Sequence changes in a minibinder against a PadR domain protein

The target was the transcription regulator PadR N-terminal domain-containing protein from Bacillales.

Target sequence: MPRNDTIELGELTDSMLYILLALTEARHGYLIMQFVEELTNGRIKIGPASMYTIIKKLVNAQLIDPIDGDGKQKRYVITGQGRALVAEDLKRRQAIVDDARFILDGEGHR

Starting minibinder sequence: GREEVFERLEEKFLALAEERYEEALAAPDLSKFFAELEDELREEGEKFLRENGLEIDEAVDKKATEIMLSVLGGFWDRVKAQRAANQ

Here is the predicted structure of the unmutated complex.
């Protein structure tokens, strides 16, 4: 799966999705990690190495922009392309939930 | 070697954070405080690495960033715990 660059296929890992959500407001690297951990009540903890790697991938895919033009501050913010990909990924996840609920509810209401 | 320089970098980050511990306990906006602390650690870290003969290529940047984020995470946890205890 990672070899096919899931971002190009319109699929986001959970960590990528939460980082993009955290970056709907501009944030420094550590505060991205903190935001995700607090939002998810500890279900998702992004380690430092993963954080660095994911940020590089998201910048390279033009889903986030660094906003400190001289490169000395490492703040990031989601792009229009990033927002679009999040929306597409949420539709995919919702369809899965709907399919699962249809099957599971059908078992209980037949 | 380079491993020793990174160990000293971590010690420098820990010391810089500790110098601001009481300020962190009293900060009205902890997130803003940590954004400023991250900027300080990054600037001082790059200076430290160059003074110790390391060029800031991607590998050095990655390792330094990992150390910085790890130090910030531990410091955040300690500050949050103490602020809660002070309530």
């Amino acid at each position: 799966m990672p070899r096919n660059d899931t971002i190009e296929l319109g699929e986001l890992t959970d960590s990528m999705l939460y980082i993009l959500l955290a970056l709907t407001e501009a944030r420094h690297g550590y505060l991205i990690m903190q935001f995700v951990e607090e939002l998810t009540n500890g279900r998702i903890k992004i380690g430092p190495a993963s954080m660095y790697t994911i940020i590089k991938k998201l910048v390279n895919a033009q889903l986030i922009d660094p906003i400190d033009g001289d490169g000395k501050q490492k703040r990031y913010v989601i792009t229009g392309q990033g927002r679009a990909l999040v929306a597409e990924d949420l539709k995919r996840r919702q369809a899965i939930v709907d399919d699962a609920r249809f099957i599971l509810d059908g078992e209980g209401h037949r | 070697g380079r491993e020793e320089v990174f160990e000293r970098l971590e010690e420098k980050f820990l010391a810089l954070a500790e110098e601001r511990y009481e300020e962190a306990l009293a900060a009205p906006d902890l997130s803003k405080f940590f954004a400023e602390l991250e900027d300080e650690l990054r600037e001082e870290g790059e200076k430290f690495l160059r003074e110790n003969g390391l060029e800031i290529d991607e590998a050095v940047d990655k390792k330094a960033t990992e150390i910085m984020l790890s130090v910030l995470g531990g410091f955040w946890d300690r500050v949050k715990a103490q602020r809660a205890a002070n309530q």

All structures and binding effects described here were predicted by computation, not measured in a laboratory.

1. Introducing E to Q at position 38 and E to V at position 66 into the starting binder, the initial baseline, greatly lowered its predicted affinity. In the baseline, binder E38 (helix 2) lay against target H28 and hydrogen-bonded to the backbone of G29 and Y30, while binder E66 (helix 3) rested on target P48 and A49. The variant could not be placed reliably on the target, and the effects of the two changes could not be separated.

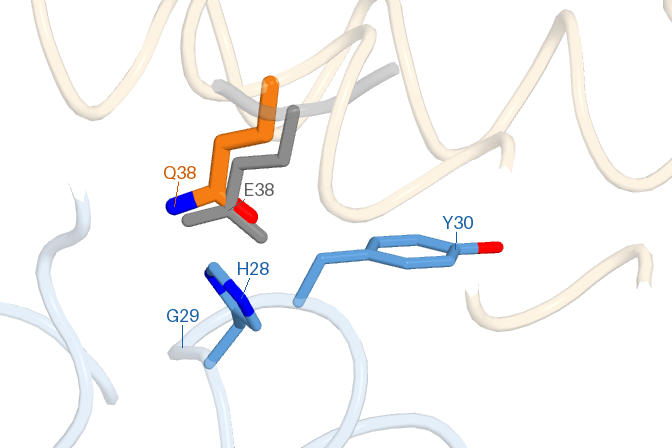
E to Q at position 38 near target H28, G29 and Y30, with the old side chain in gray, the new one in orange and target residues in blue. These views use one predicted model apiece and draw its polar contacts as dashes; the text counts only contacts that most of the models share.

2. Changing D to E at position 61 and K to L at position 80, both in helix 3, made the modelled binder hold the target much less tightly. Binder D61 had touched and hydrogen-bonded to target Y52, whereas binder K80 had no lasting contact. No dependable complex emerged. The longer glutamate may have misplaced the hydrogen bond, although neither change was tested alone.

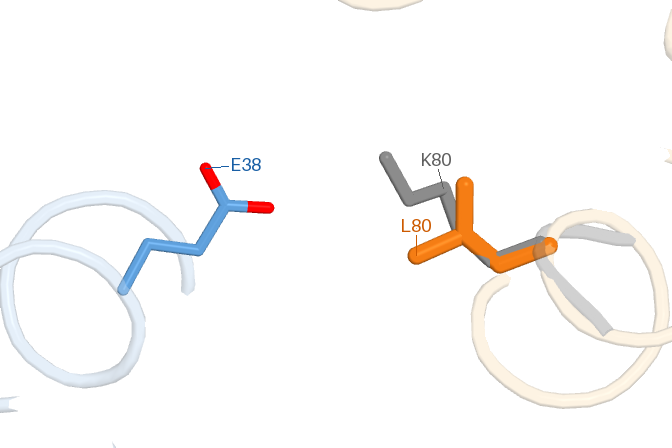
K to L at position 80 near target E38, with the variant laid onto the baseline's pose.

3. As a result of E to A at position 66, predicted affinity decreased sharply. The glutamate had covered target P48 and A49, and the variant had no well-defined binding position. Alanine may have been too short to cover this patch, at least in the starting design.

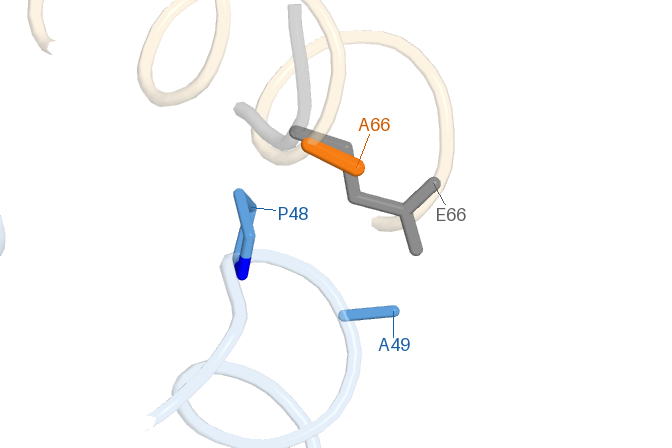
E to A at position 66 beside target P48 and A49.

4. The effect of D to L at position 39, in helix 2, was a large drop in computed affinity. The aspartate had hydrogen-bonded to target H28 and lain against both H28 and Q73. A leucine side chain cannot form that bond, which may explain why the variant's placement was uncertain.

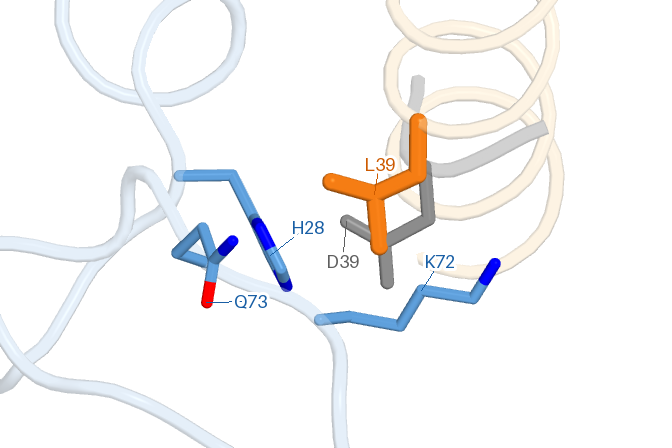
D to L at position 39 with target H28, K72 and Q73.

5. Introducing D to P at position 39 greatly lowered predicted affinity. Again no reliable complex was obtained. Like leucine, proline offers no side-chain hydrogen bond to target H28, and its ring may also have distorted helix 2.

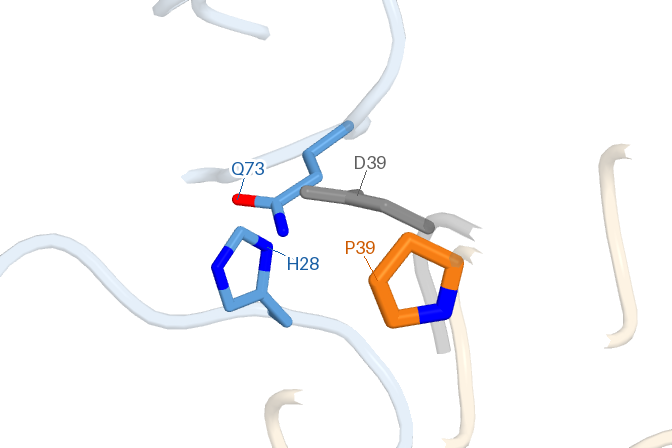
D to P at position 39 with target H28 and Q73.

6. Changing K to F at position 62, in helix 3, was predicted to make binding far weaker. The lysine had leaned on target Y52, and with phenylalanine the binder found no convincing position. A rigid ring may have fitted poorly where a flexible, charged chain had lain.

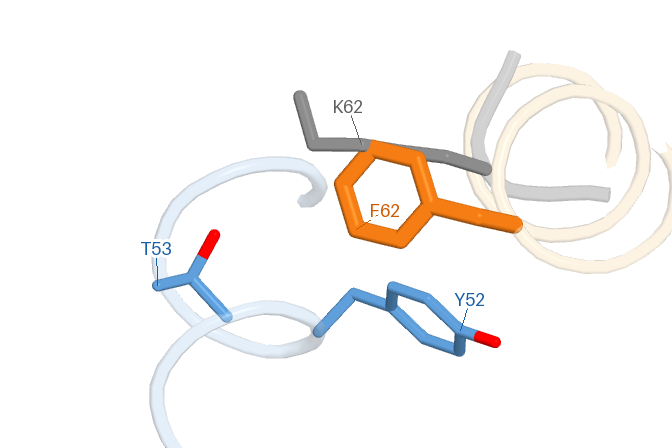
K to F at position 62 near target Y52 and T53.

7. As a result of E to V at position 58, in helix 3, computed affinity fell steeply. The glutamate had only grazed target Y52 and K56, and valine still grazed Y52. So small a difference in contacts did not explain the loss, though weaker attraction to target K56 or valine's low helix propensity may have contributed.

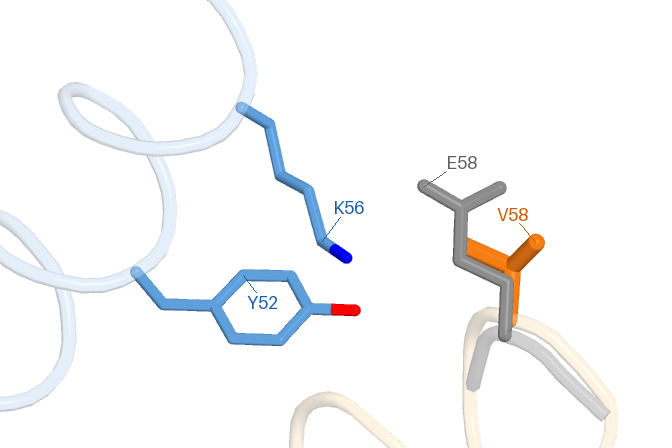
E to V at position 58 near target Y52 and K56.

8. The joint effect of S to N at position 31 and E to L at position 40, both in helix 2, was to raise predicted affinity. Binder N31 lay against target L31 as the serine had, and position 40 made no persistent target contact before or after. The contacts did not account for the gain, and neither change could be credited alone. Both were carried into the new baseline.

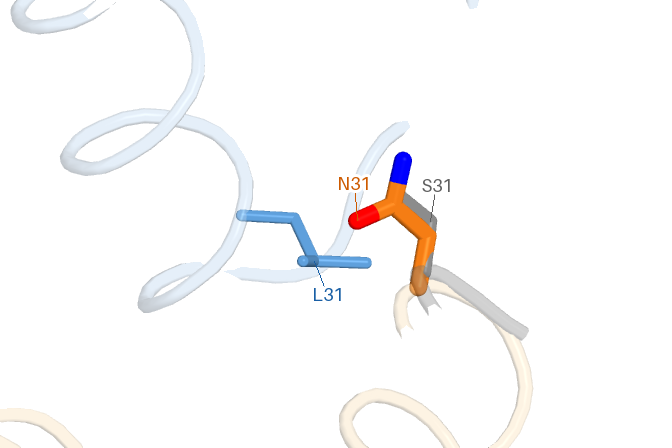
S to N at position 31 beside target L31.

9. Introducing E to M at position 66 and W to Y at position 76, both in helix 3, greatly lowered predicted affinity. Binder M66 stayed on target P48 and A49. Binder Y76 kept the tryptophan's contacts with target Y30 and Q34 and added hydrogen bonds to target Q34 and E38, while binder K80 gained a salt bridge to that same glutamate. These apparently favorable contacts left the loss unexplained, and the baseline was retained.

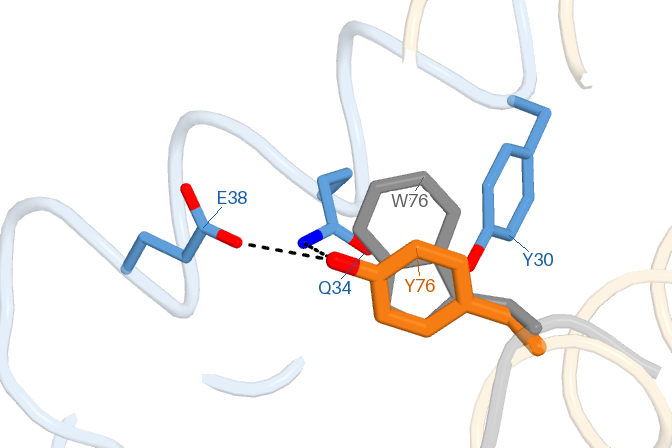
W to Y at position 76 with target Y30, Q34 and E38.

10. Changing A to G at position 35, in helix 2, made the modelled binder hold the target more tightly. The alanine had rested against target H28, whereas glycine hydrogen-bonded to it through the binder's backbone. Glycine usually costs a helix some stability, but removing the methyl group probably let the histidine approach the main chain. G35 joined the baseline.

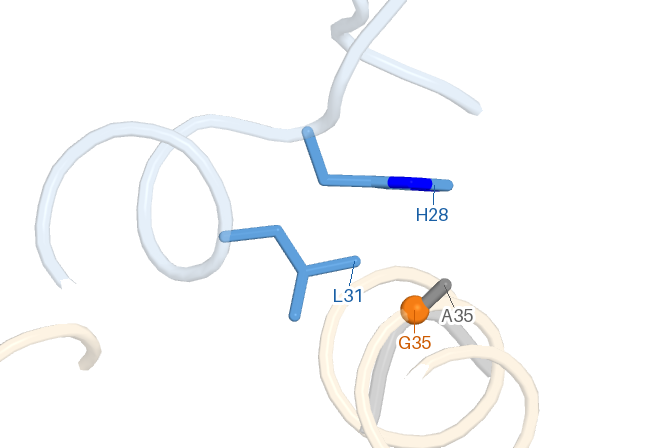
A to G at position 35 near target H28 and L31.

11. As a result of E to W at position 58 and L to M at position 69, both in helix 3, predicted affinity decreased greatly. Binder W58 settled on target Y52, which the glutamate had only brushed, along with K56. Binder L69 had sat among target Y30, M33, P48 and M51, and methionine exchanged the M51 contact for one with G29. Binder K80 also gained a salt bridge to target E38. The cause was not isolated, but the loss of binder E58 was shared with variant 7, suggesting that its charge mattered.

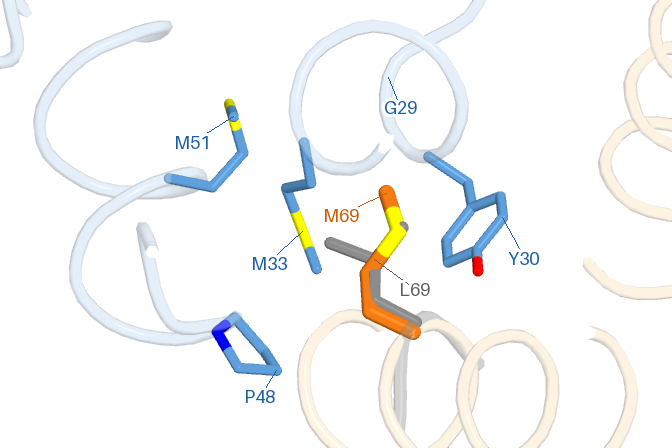
L to M at position 69 among target G29, Y30, M33, P48 and M51.

12. The effect of K to A at position 62 was to lower computed affinity. Alanine still touched target Y52, so contact alone was apparently not enough. Taken with the phenylalanine result, this suggested that the site favored lysine's flexible reach or its charge.

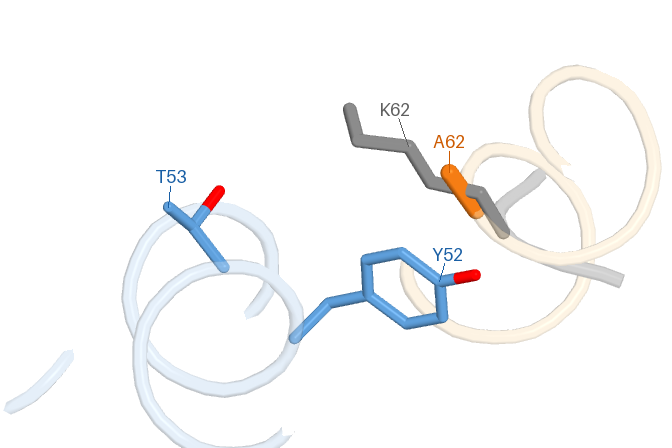
K to A at position 62 near target Y52 and T53.

13. Introducing L to W at position 69 raised the binder's predicted affinity. Tryptophan kept the leucine's contacts with target Y30, M33, P48 and M51 and extended to G29 and Y52. The broad indole ring probably filled this largely hydrophobic site more completely, outweighing the loss of the hydrogen bond from binder E38 to the backbone of target G29. W69 was carried into the baseline.

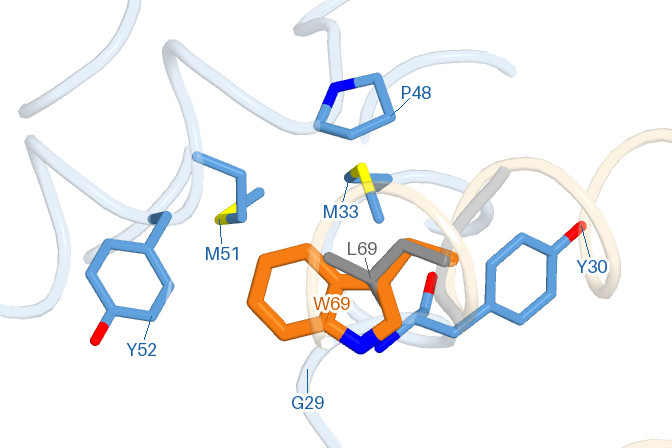
L to W at position 69 among target G29, Y30, M33, P48, M51 and Y52.

14. Changing N to A at position 31 and W to Y at position 76 left the binder holding the target about as tightly as before in the prediction. Binder A31 only skimmed target L31, where asparagine had made fuller contact. Binder Y76 stayed against target Y30 and Q34 and hydrogen-bonded to target Q34 and E38. The changes may have offset each other or each mattered little, and neither was kept.

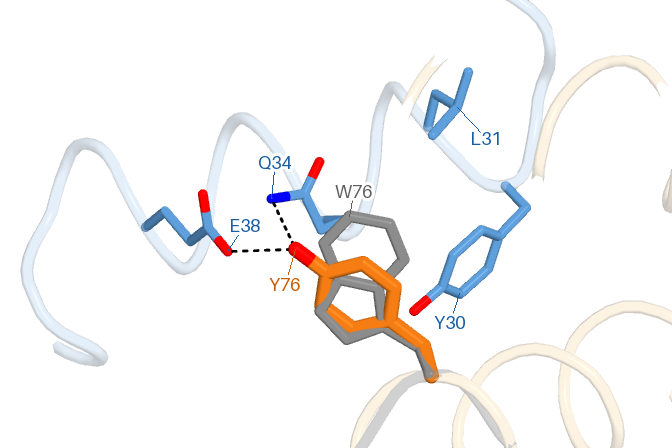
W to Y at position 76 with target Y30, L31, Q34 and E38.

15. As a result of K to L at position 62 and L to V at position 72, both in helix 3, predicted affinity decreased. Binder L62 still met target Y52 and binder V72 still met target Y30, but binder F34 in helix 2 lost its contact with Y30. Looser packing around that tyrosine, removal of the lysine, or both could have been responsible.

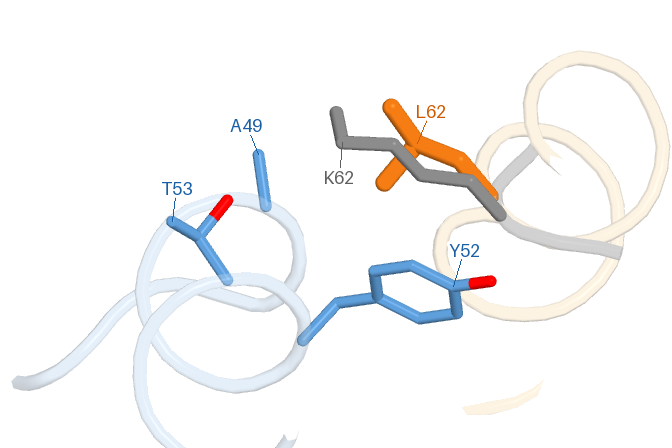
K to L at position 62 near target A49, Y52 and T53.

16. The combined effect of E to M at position 66 and W to H at position 76 was to leave computed affinity about unchanged. Binder M66 remained on target P48 and A49, and binder H76 kept the contacts with target Y30 and Q34 while adding a hydrogen bond to Y30. Each change in variant 9 had now been tolerated in another setting, so that earlier loss may have depended on their pairing or on the older baseline, which lacked G35 and W69. The baseline stood.

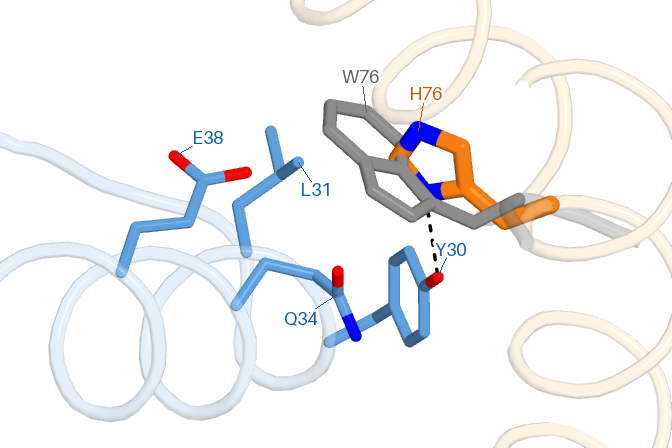
W to H at position 76 with target Y30, L31, Q34 and E38.

17. Introducing D to Q at position 39 and K to A at position 63 lowered predicted affinity. Binder Q39 still touched target Q73 but no longer touched or hydrogen-bonded to target H28, which also lost its backbone hydrogen bond with binder G35 and its contact with binder E38. Position 63, in helix 3, had no stable target contact in either form. Disruption around the histidine was thus the likelier cause, consistent with the other replacements of D39, although this variant did not isolate it.

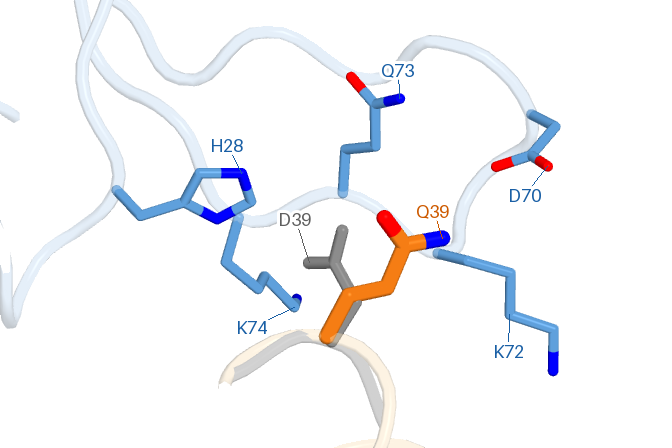
D to Q at position 39 with target H28, D70, K72, Q73 and K74.

18. Changing E to N at position 66 left modelled binding about as tight as before. Asparagine lay on target P48 and A49 as glutamate had, suggesting that a negative charge was unnecessary there in this baseline. The change was not adopted.

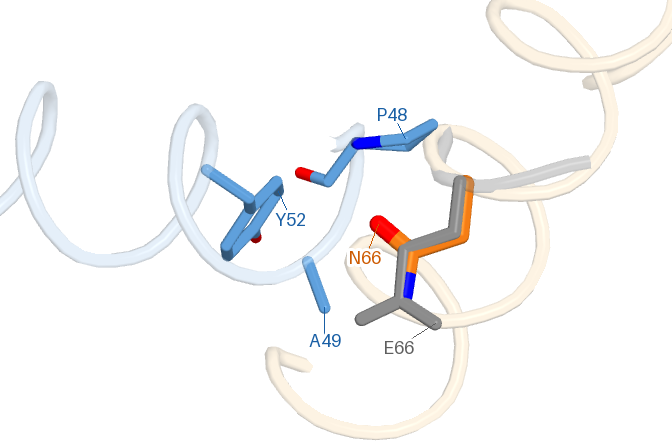
E to N at position 66 near target P48, A49 and Y52.

The best design overall was variant 13, which combined S to N at position 31, A to G at position 35, E to L at position 40 and L to W at position 69. It was predicted to bind far better than the starting design, and its interface was modelled with confidence.

Final sequence: GREEVFERLEEKFLALAEERYEEALAAPDLNKFFGELEDLLREEGEKFLRENGLEIDEAVDKKATEIMWSVLGGFWDRVKAQRAANQ

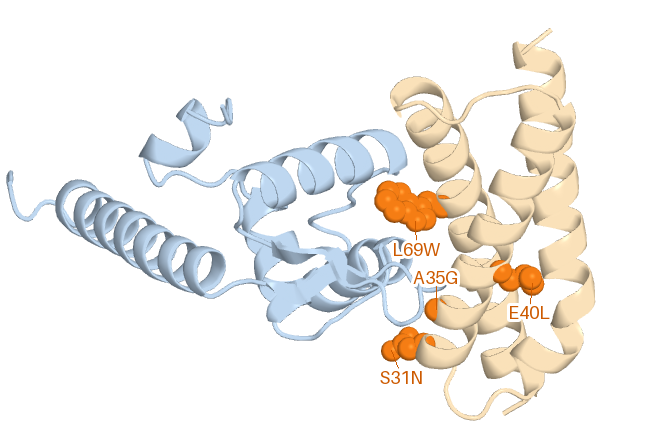
The whole final complex, with the target in pale blue, the binder in pale orange and the side chains that differ from the start as orange spheres.

On helix 3, the predictions favored a large aromatic side chain, tryptophan, at position 69, in the site lined by target G29, Y30, M33, P48, M51 and Y52. Around it, binder L72 and W76, with F34 from helix 2, provided hydrophobic cover for target Y30, while binder D61, K62 and T65 surrounded target Y52, with D61 supplying a hydrogen bond. Lysine was preferred at position 62, and both variants lacking binder E58 fared much worse despite its light contact. In the final background, position 66 accepted asparagine, and tyrosine or histidine at position 76 was tolerated within paired changes. Binder K80 formed a salt bridge with target E38.

On helix 2, the predictions favored a close polar fit around target H28, with glycine at position 35 to expose the backbone and aspartate at position 39 to hydrogen-bond to the histidine. Binder E38 lay alongside and bonded to the backbone of target Y30. Binder N31 and L40 were favorable as a pair, with their separate roles unresolved. The predictions argued against replacing binder D39 or K62, against valine at position 58 and alanine at position 66, and against judging a design by added hydrogen bonds or salt bridges, which also appeared in variants expected to bind far more weakly.